The starting design is a 65-residue minibinder that lays two helices against a largely hydrophobic patch of its target, a bacterial DUF1997 domain-containing protein.

Target sequence: MFFNLSSFIRLKSLDGCRLTIGSFPPFLYDSRGGGGIARITFLGDKRLVSLKFDPYEFSIPSLNWRTSKFLGLPIPPGLEINMVLDKLEGTIDRDSGEVLLDFEARFILKIFNFWEFPKLIVSTSLSTGHVVSNLHDIKGQPLNNEEISRLVGVAVIPPTGNMFLDRFLGLPNEAMASLECEIKEGEVL

Starting binder: QIDELFEFLMAFKQAFINARNGNGDDDDDDDDDERRRRRRIRILRRAYRRLIRLFLRLFRRARRQ

Modelled complex:
């Protein structure tokens, strides 16, 4: 019997993430259980790998009282931020472990499961490199021997048109993410 | 109701801004920066606890409907 084998990359999101918006203190975010599988394409001498995740099959755990802390305490019950992925694709350098992923998503704030605010549009690059912006100076970490990386990125969030949300978050404003991810190559099962 | 929550959230943001800016005074003593920082953090955490309690009260009301 002859099989066609395709290599895949599995990303698992981990605990220890940090998220900020504007000048507020950071949120600590446990993203365990998140992730997805990407098809890969080798480039050139196979040192670079191009990858593309299917947004429909990629999971991002909500920010809520179970996953997130602010100022040392869980965020209030009844407060929830859901994230809908629109794009996650980019490259991995297999020699250096450097990762660069283009990320686009909509963040949707809900209060008490019925007050839903207009979406926050997030578009940025997530990188294991060094990111400097007006409010941030942060460094990622390339894939290590345990295939764990830290991806960092800054996005400028546009206004939503909602008077309260725009004033409360100070939009347009920078948002920062520092994400812990396990990224492993695998084979089609 | 929801207006009360929004007013409280904006007051919390203002308290955070005030604590972060830490209006200086006439004294030029930099040795107290760590004490001022710790005081600002305590003020912010106290305000956040009040916000959590308000959320819990409103959340309990919403669930009883």
């Amino acid at each position: 019997m002859f099989f066609n084998l395709s290599s895949f990359i599995r990303l698992k999101s981990l605990d220890g993430c940090r998220l900020t918006i504007g000048s507020f203190p950071p949120f600590l975010y446990d993203s365990r259980g998140g992730g997805g599988i990407a098809r890969i394409t080798f480039l050139g001498d196979k040192r670079l790998v191009s990858l593309k995740f299917d947004p429909y099959e990629f999971s991002i755990p909500s920010l809520n009282w179970r996953t997130s802390k602010f100022l040392g305490l869980p965020i209030p019950p009844g407060l929830e931020i859901n994230m809908v992925l629109d794009k996650l694709e980019g490259t991995i350098d297999r020699d250096s472990g450097e990762v660069l992923l283009d990320f686009e998503a909509r963040f949707i704030l809900k209060i008490f499961n019925f007050w839903e605010f207009p979406k926050l549009i997030v578009s940025t690059s997530l990188s294991t490199g060094h990111v400097v912006s007006n409010l941030h100076d942060i460094k990622g970490q390339p894939l290590n021997n345990e295939e764990i990386s830290r991806l960092v990125g800054v996005a400028v969030i546009p206004p939503t048109g909602n008077m309260f949300l725009d004033r409360f978050l100070g939009l347009p404003n920078e948002a920062m993410a520092s994400l812990e991810c396990e990224i492993k190559e695998g084979e089609v099962l | 109701q929801i207006d009360e929550l929004f007013e409280f959230l904006m007051a919390f943001k203002q308290a955070f801004i005030n604590a972060r800016n830490g209006n200086g005074d006439d004294d030029d003593d930099d040795d107290d920066d760590e004490r001022r920082r710790r005081r600002r953090i305590r003020i912010l955490r106290r305000a956040y606890r009040r916000l959590i309690r308000l959320f819990l009260r409103l959340f309990r009301r919403a669930r009883r409907q």

Binder helix 1 runs from target I111 and W115, past helical F164 and F168, to the S23–P25 loop. Helix 2 follows the target's F70–G78 loop and reaches its F112. All structures and outcomes here are computed, not measured. Each trial edits the template, the best binder so far.

## Trial 1: F6E/F16N

Binder F6 lies against target F117 and F164, and binder F16 against target S23, F24 and P25. What happens when both rings become polar side chains?

Prediction: The design is expected to bind far better and becomes the template. E6 still touches target F164. N16 keeps target F24 and hydrogen-bonds to both the side chain and backbone of S23, while binder R20 loses its bond to that serine. Binder F12 gains target F24 and L71, and binder L44 also reaches L71. An amide plausibly suits the polar serine, though the edits share the credit.

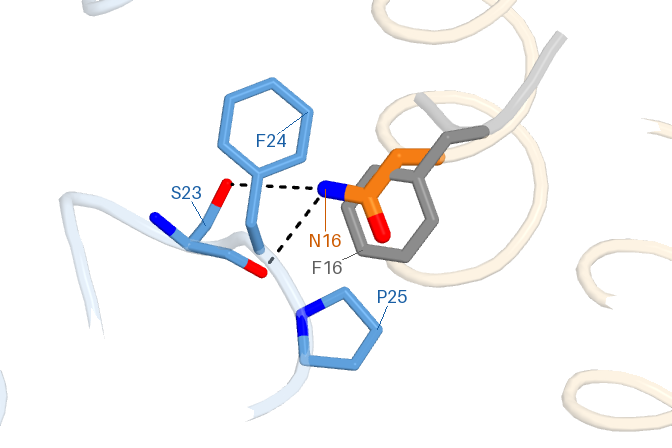
F16N beside target S23, F24 and P25, with the old side chain gray, the new one orange and target residues blue. Throughout, dashed lines are the polar contacts of just the one model drawn; the discussion ignores those that don't recur across predictions.

## Trial 2: N16I/Y48M

Binder N16 bonds to target S23, and binder Y48 rests on target F70, L71 and L73. How do isoleucine and methionine compare?

Prediction: The modelled interface deteriorates. I16 touches target F24, P25 and F70 but cannot make the side-chain hydrogen bonds. M48 trades target L71 for I75 and P76, and binder F12 loses target F24 and L71. The new nonpolar contacts apparently do not repay these losses.

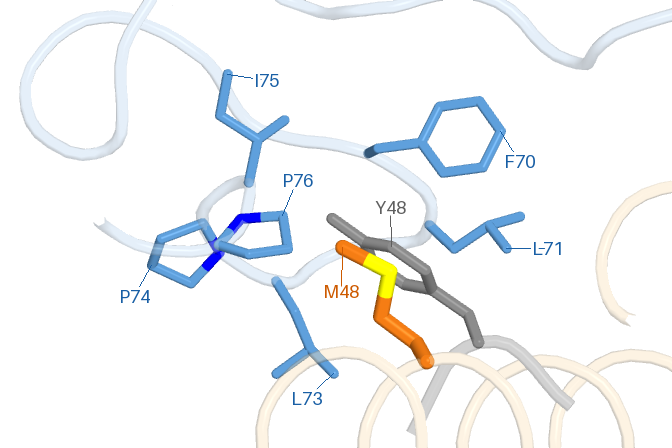
Y48M with target F70, L71, L73, P74, I75 and P76.

## Trial 3: L44P/I52M

In helix 2, binder L44 touches target L71 and binder I52 touches target L73. What do proline and methionine do here?

Prediction: These edits are expected to hurt greatly, and the binder can no longer be placed reliably. Proline lacks the backbone NH that a helix uses for hydrogen bonding, making it the likelier cause, but it is not tested alone.

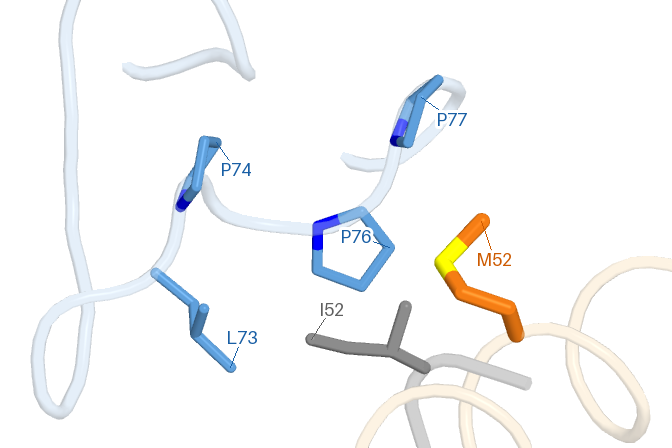
I52M with target L73, P74, P76 and P77.

## Trial 4: F12M/R49M

Binder F12 sits among target F24, F70 and L71, while binder R49 grazes target L73. How does methionine fare in both places?

Prediction: The variant is predicted to bind worse. M49 settles against target L73, but M12 keeps only target F70, and binder F59 loses target G78. A broad ring probably bridges the two target loops better than a flexible chain.

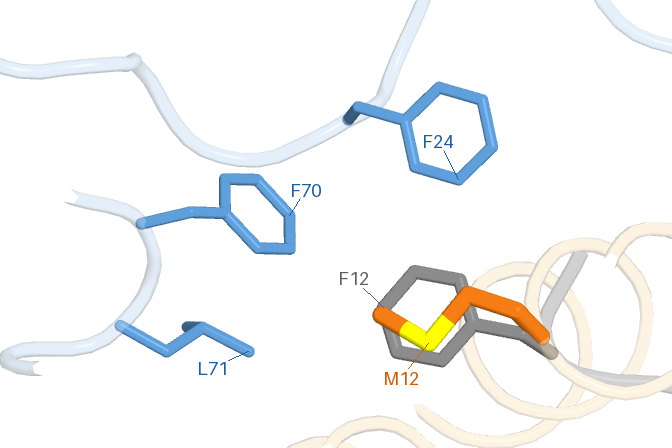
F12M with target F24, F70 and L71.

## Trial 5: E34R/R45V

Binder E34 has no lasting target contact, and binder R45 hydrogen-bonds to the backbone of target L71. What follows from reversing one charge and removing the other?

Prediction: Expected affinity is about the same, and the template stays. Neither new residue engages the target steadily. The bond to L71 seems dispensable here, unless E34R offsets its loss.

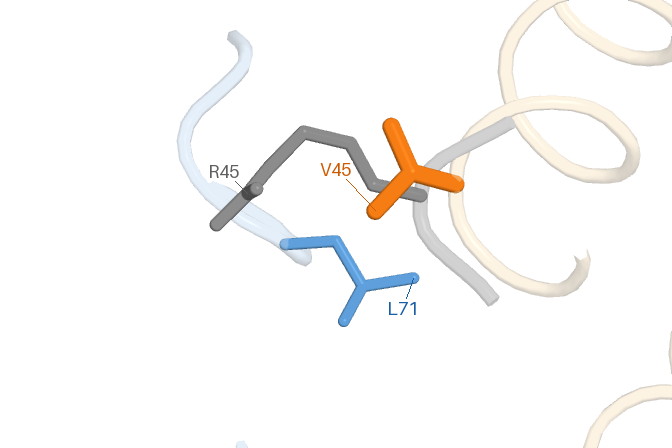
R45V beside target L71.

## Trial 6: Q1K/L44F

Binder Q1 brushes target W115, and binder L44 meets target L71. What effect do a terminal lysine and a larger hydrophobe have?

Prediction: The pair is expected to reduce affinity. K1 remains marginal, while F44 spreads over target P25, F70 and L71. Binder F12 loses target L71 and gains F168, so the new ring may displace its neighbour. More contacts need not mean a better fit.

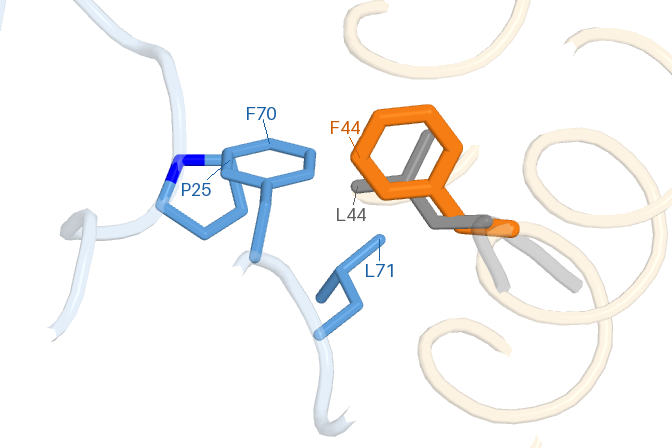
L44F with target P25, F70 and L71.

## Trial 7: R45A/L58K

Binder R45 bonds to the target's L71 backbone, and binder L58 leans on target F112. How does the design respond to alanine and lysine?

Prediction: Modelled binding is worse. A45 makes no steady contact, while K58 still touches target F112. Since trial 5 tolerates losing the R45 bond, a charge beside that ring may be the cost, though alanine could also matter.

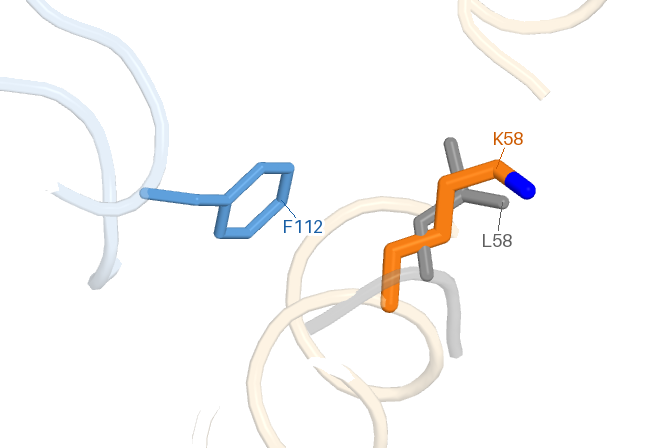
L58K beside target F112.

## Trial 8: I2V/E6D

Binder I2 touches target W115, and binder E6 touches target F164. Does shortening each by one carbon matter?

Prediction: The design is predicted to bind far worse. Both shorter residues lose steady contact, and binder L5, M10 and F12 lose target I111, F168 and L71, respectively. Reach appears important at this end of helix 1.

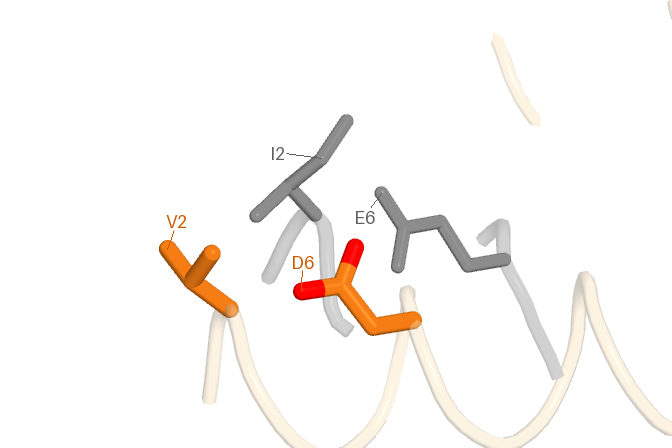
I2V and E6D, with the old binder laid onto the new pose and no target residue near enough to draw.

## Trial 9: E6L/L9I

Binder E6 meets target F164, and binder L9 spans target F164 and F168. What comes of placing leucine and isoleucine against these rings?

Prediction: The modelled interface deteriorates sharply. L6 keeps target F164, but I9 touches only F168, and binder L5 loses target I111. Isoleucine branches close to the backbone and may fit poorly here; losing the glutamate could also contribute.

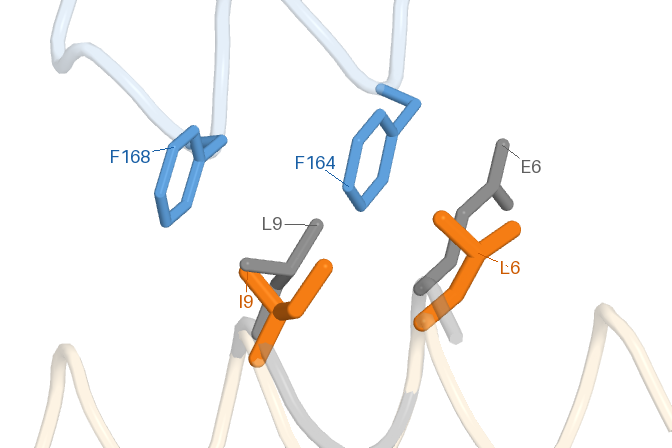
L9I and E6L with target F164 and F168.

## Trial 10: L58K/F59W

Binder L58 and F59 both touch target F112, and F59 also meets target G78. What do lysine and tryptophan bring?

Prediction: Computed binding is essentially unchanged, so the template stays. K58 retains target F112, and W59 adds target P77 to the old contacts. The larger ring may offset a cost from lysine, or both edits may matter little.

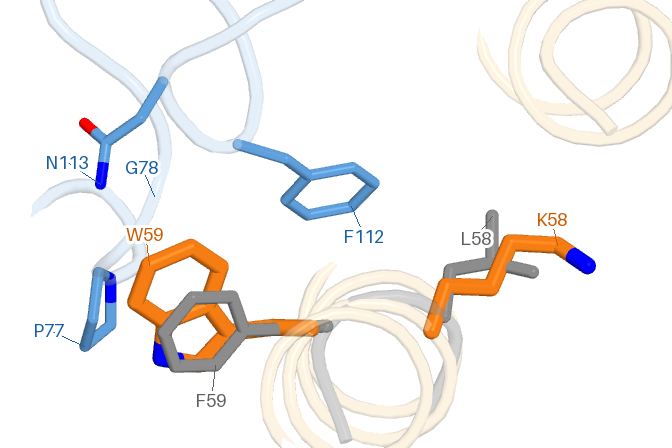
F59W and L58K with target P77, G78, F112 and N113.

## Trial 11: M10Y/K13I

Binder M10 rests on target F164 and F168. Binder K13 lies along target F24 and F168 and hydrogen-bonds to the backbone of R167 and F168. How do tyrosine and isoleucine fare?

Prediction: A large loss of affinity is expected, and no dependable pose emerges. Lysine can offer a nonpolar stem to rings and an amine to backbone carbonyls, whereas isoleucine lacks the amine. Tyrosine's bulk may add to the problem.

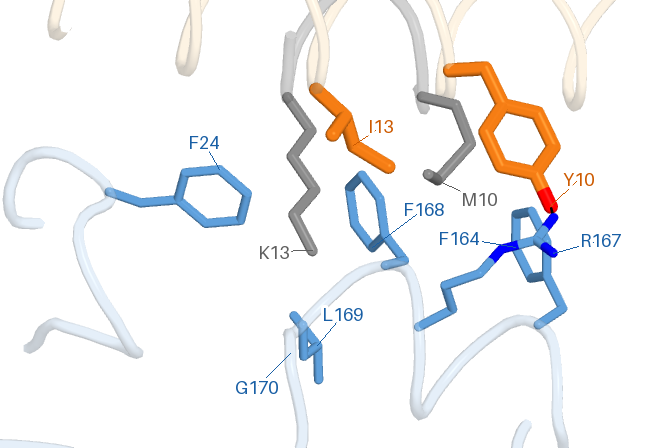
K13I and M10Y with target F24, F164, R167, F168, L169 and G170.

## Trial 12: L9F/I52R

Binder L9 contacts target F164 and F168, and binder I52 contacts target L73. What happens with a ring at one site and a long, charged chain at the other?

Prediction: The edits are expected to help, and this design becomes the template. F9 retains both target rings. R52 keeps target L73, adds P76 and hydrogen-bonds to the P74 backbone. Binder L5 gains target F112, and binder L56 gains target P76. Proline-rich loops often leave carbonyls free, which probably suits arginine, though aromatic packing by F9 may contribute too.

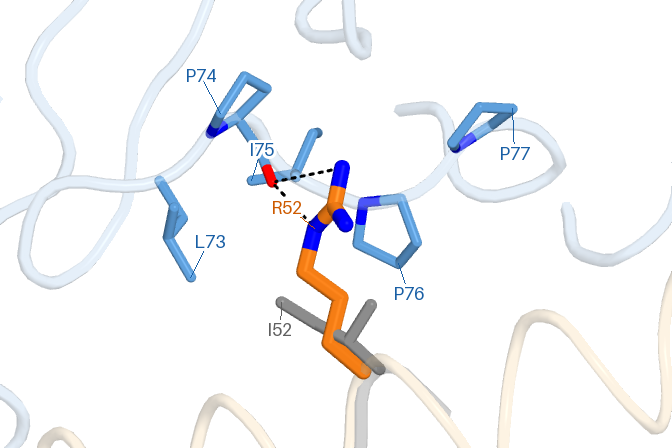
I52R with target L73, P74, I75, P76 and P77.

## Trial 13: R45N/L58K

In this template, binder R45 still bonds to target L71, and binder L58 touches target F112. How does asparagine pair with lysine?

Prediction: Much weaker binding is expected. N45 only skims target L71, and K58 stays on target F112. Binder L5, R49 and L56 lose target I111, L73 and P76, respectively. Asparagine's low helix preference might unsettle helix 2, but the contacts do not single out a cause.

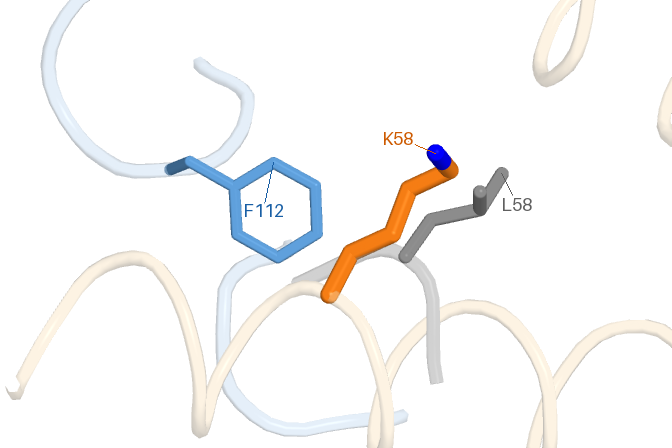
L58K beside target F112.

## Trial 14: E6D/R45T

Binder E6 touches target F164, and binder R45 reaches the target's L71 backbone. What do shorter polar residues do?

Prediction: They are expected to hurt substantially. D6 keeps target F164 this time, T45 hardly reaches target L71, and binder L44 loses that leucine. Both trials containing E6D fare far worse, so aspartate, a poorer helix former than glutamate, is a suspect.

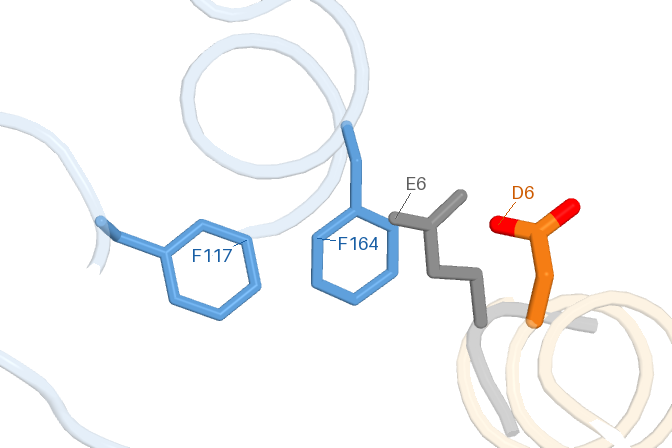
E6D with target F117 and F164.

## Trial 15: K13W/R20L

Binder K13 touches target F24 and bonds to the R167 and F168 backbone, while binder R20 rests against target S23. What follows when both become hydrophobic?

Prediction: The variant is predicted to bind far worse, with no trustworthy placement on the target. This echoes trial 11 and suggests that the lysine's hydrogen bonds anchor helix 1, although neither trial changes it alone.

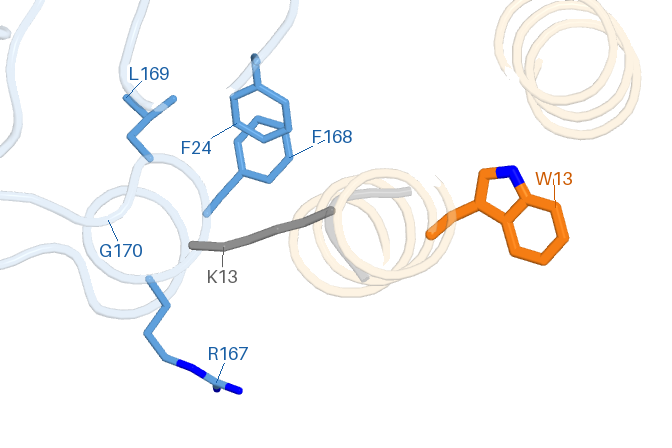
K13W with target F24, R167, F168, L169 and G170, the variant laid onto the earlier design's pose.

## Trial 16: Y48M/F55W

Binder Y48 covers target F70, L71 and L73 and bonds to the P74 backbone. Binder F55 nestles among target P76, G78, L79, I111 and F112. How do methionine and tryptophan compare?

Prediction: Expected affinity falls steeply, and the pose becomes uncertain. Methionine gives up tyrosine's ring and hydroxyl, and tryptophan may be too large for its enclosed site.

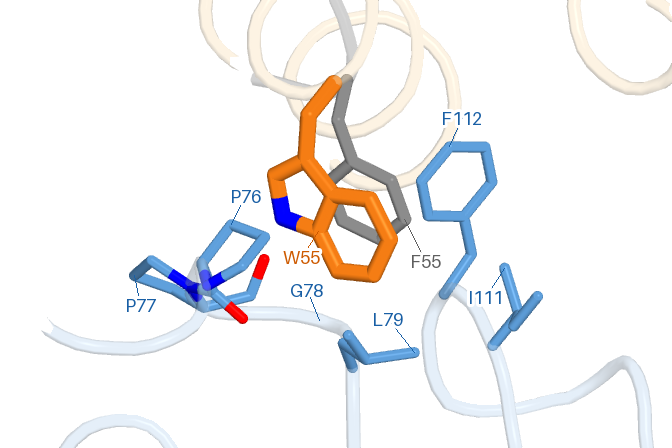
F55W with target P76, P77, G78, L79, I111 and F112, the variant laid onto the earlier design's pose.

## Trial 17: M10S/F12Y

Binder M10 touches target F164, R167 and F168, and binder F12 touches target F24, F70 and L71. What happens when each position carries a hydroxyl?

Prediction: The modelled interface deteriorates greatly. S10 has no steady partner. Y12 leaves target F70 and L71 for S23, F24 and P25, bonding to the S23 backbone. Binder I2 and L5 lose target W115, I111 and F112. The new bond probably cannot replace so much hydrophobic packing.

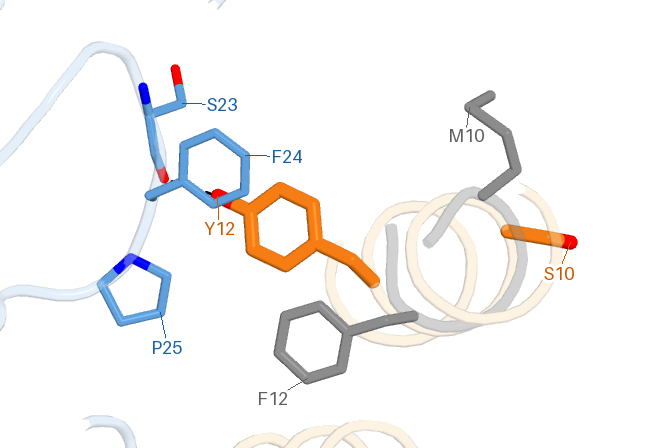
F12Y and M10S with target S23, F24 and P25, the old binder laid onto the new pose.

## The final design

The best design comes from trial 12 and carries F6E/L9F/F16N/I52R. It is predicted to bind far better than the starting design, and its interface is modelled with confidence.

Final binder: QIDELEEFFMAFKQANINARNGNGDDDDDDDDDERRRRRRIRILRRAYRRLRRLFLRLFRRARRQ

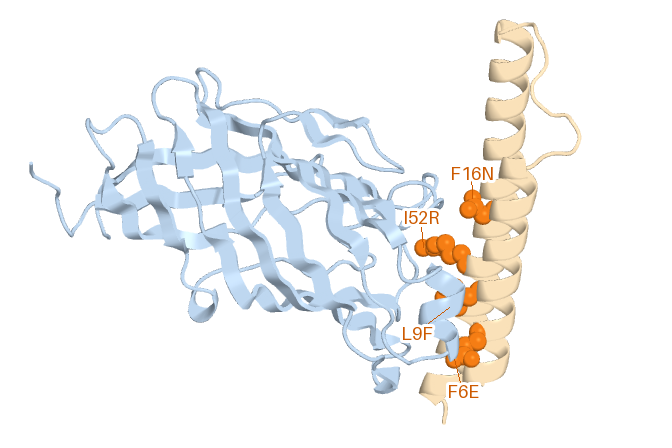
The final complex, with the target pale blue, the binder pale orange and side chains that differ from the start as orange spheres.

## What this target wants

The predictions favor a well-fitted hydrophobic core, though paired edits leave each position's role an inference. On binder helix 1, that means I2 reaching target W115, F9 and M10 covering target F164 and F168, and F12 bridging target F24, F70 and L71. On helix 2, it means L44 and Y48 against the target's F70–L73 stretch, F55 between target P76 and I111, and a large aromatic at 59 beside target F112.

They also favor hydrogen-bond donors where the target exposes backbone: binder K13 for target R167 and F168, N16 for target S23, and Y48 and R52 for target P74. Glutamate is the preferred residue tried at binder position 6, while R45 is worth keeping but appears replaceable in some settings.

The predictions argue against proline within helix 2, shorter side chains at binder positions 2, 6 and 10, isoleucine at 9, extra bulk at 44 or 55, and hydrophobic replacements for K13 or N16.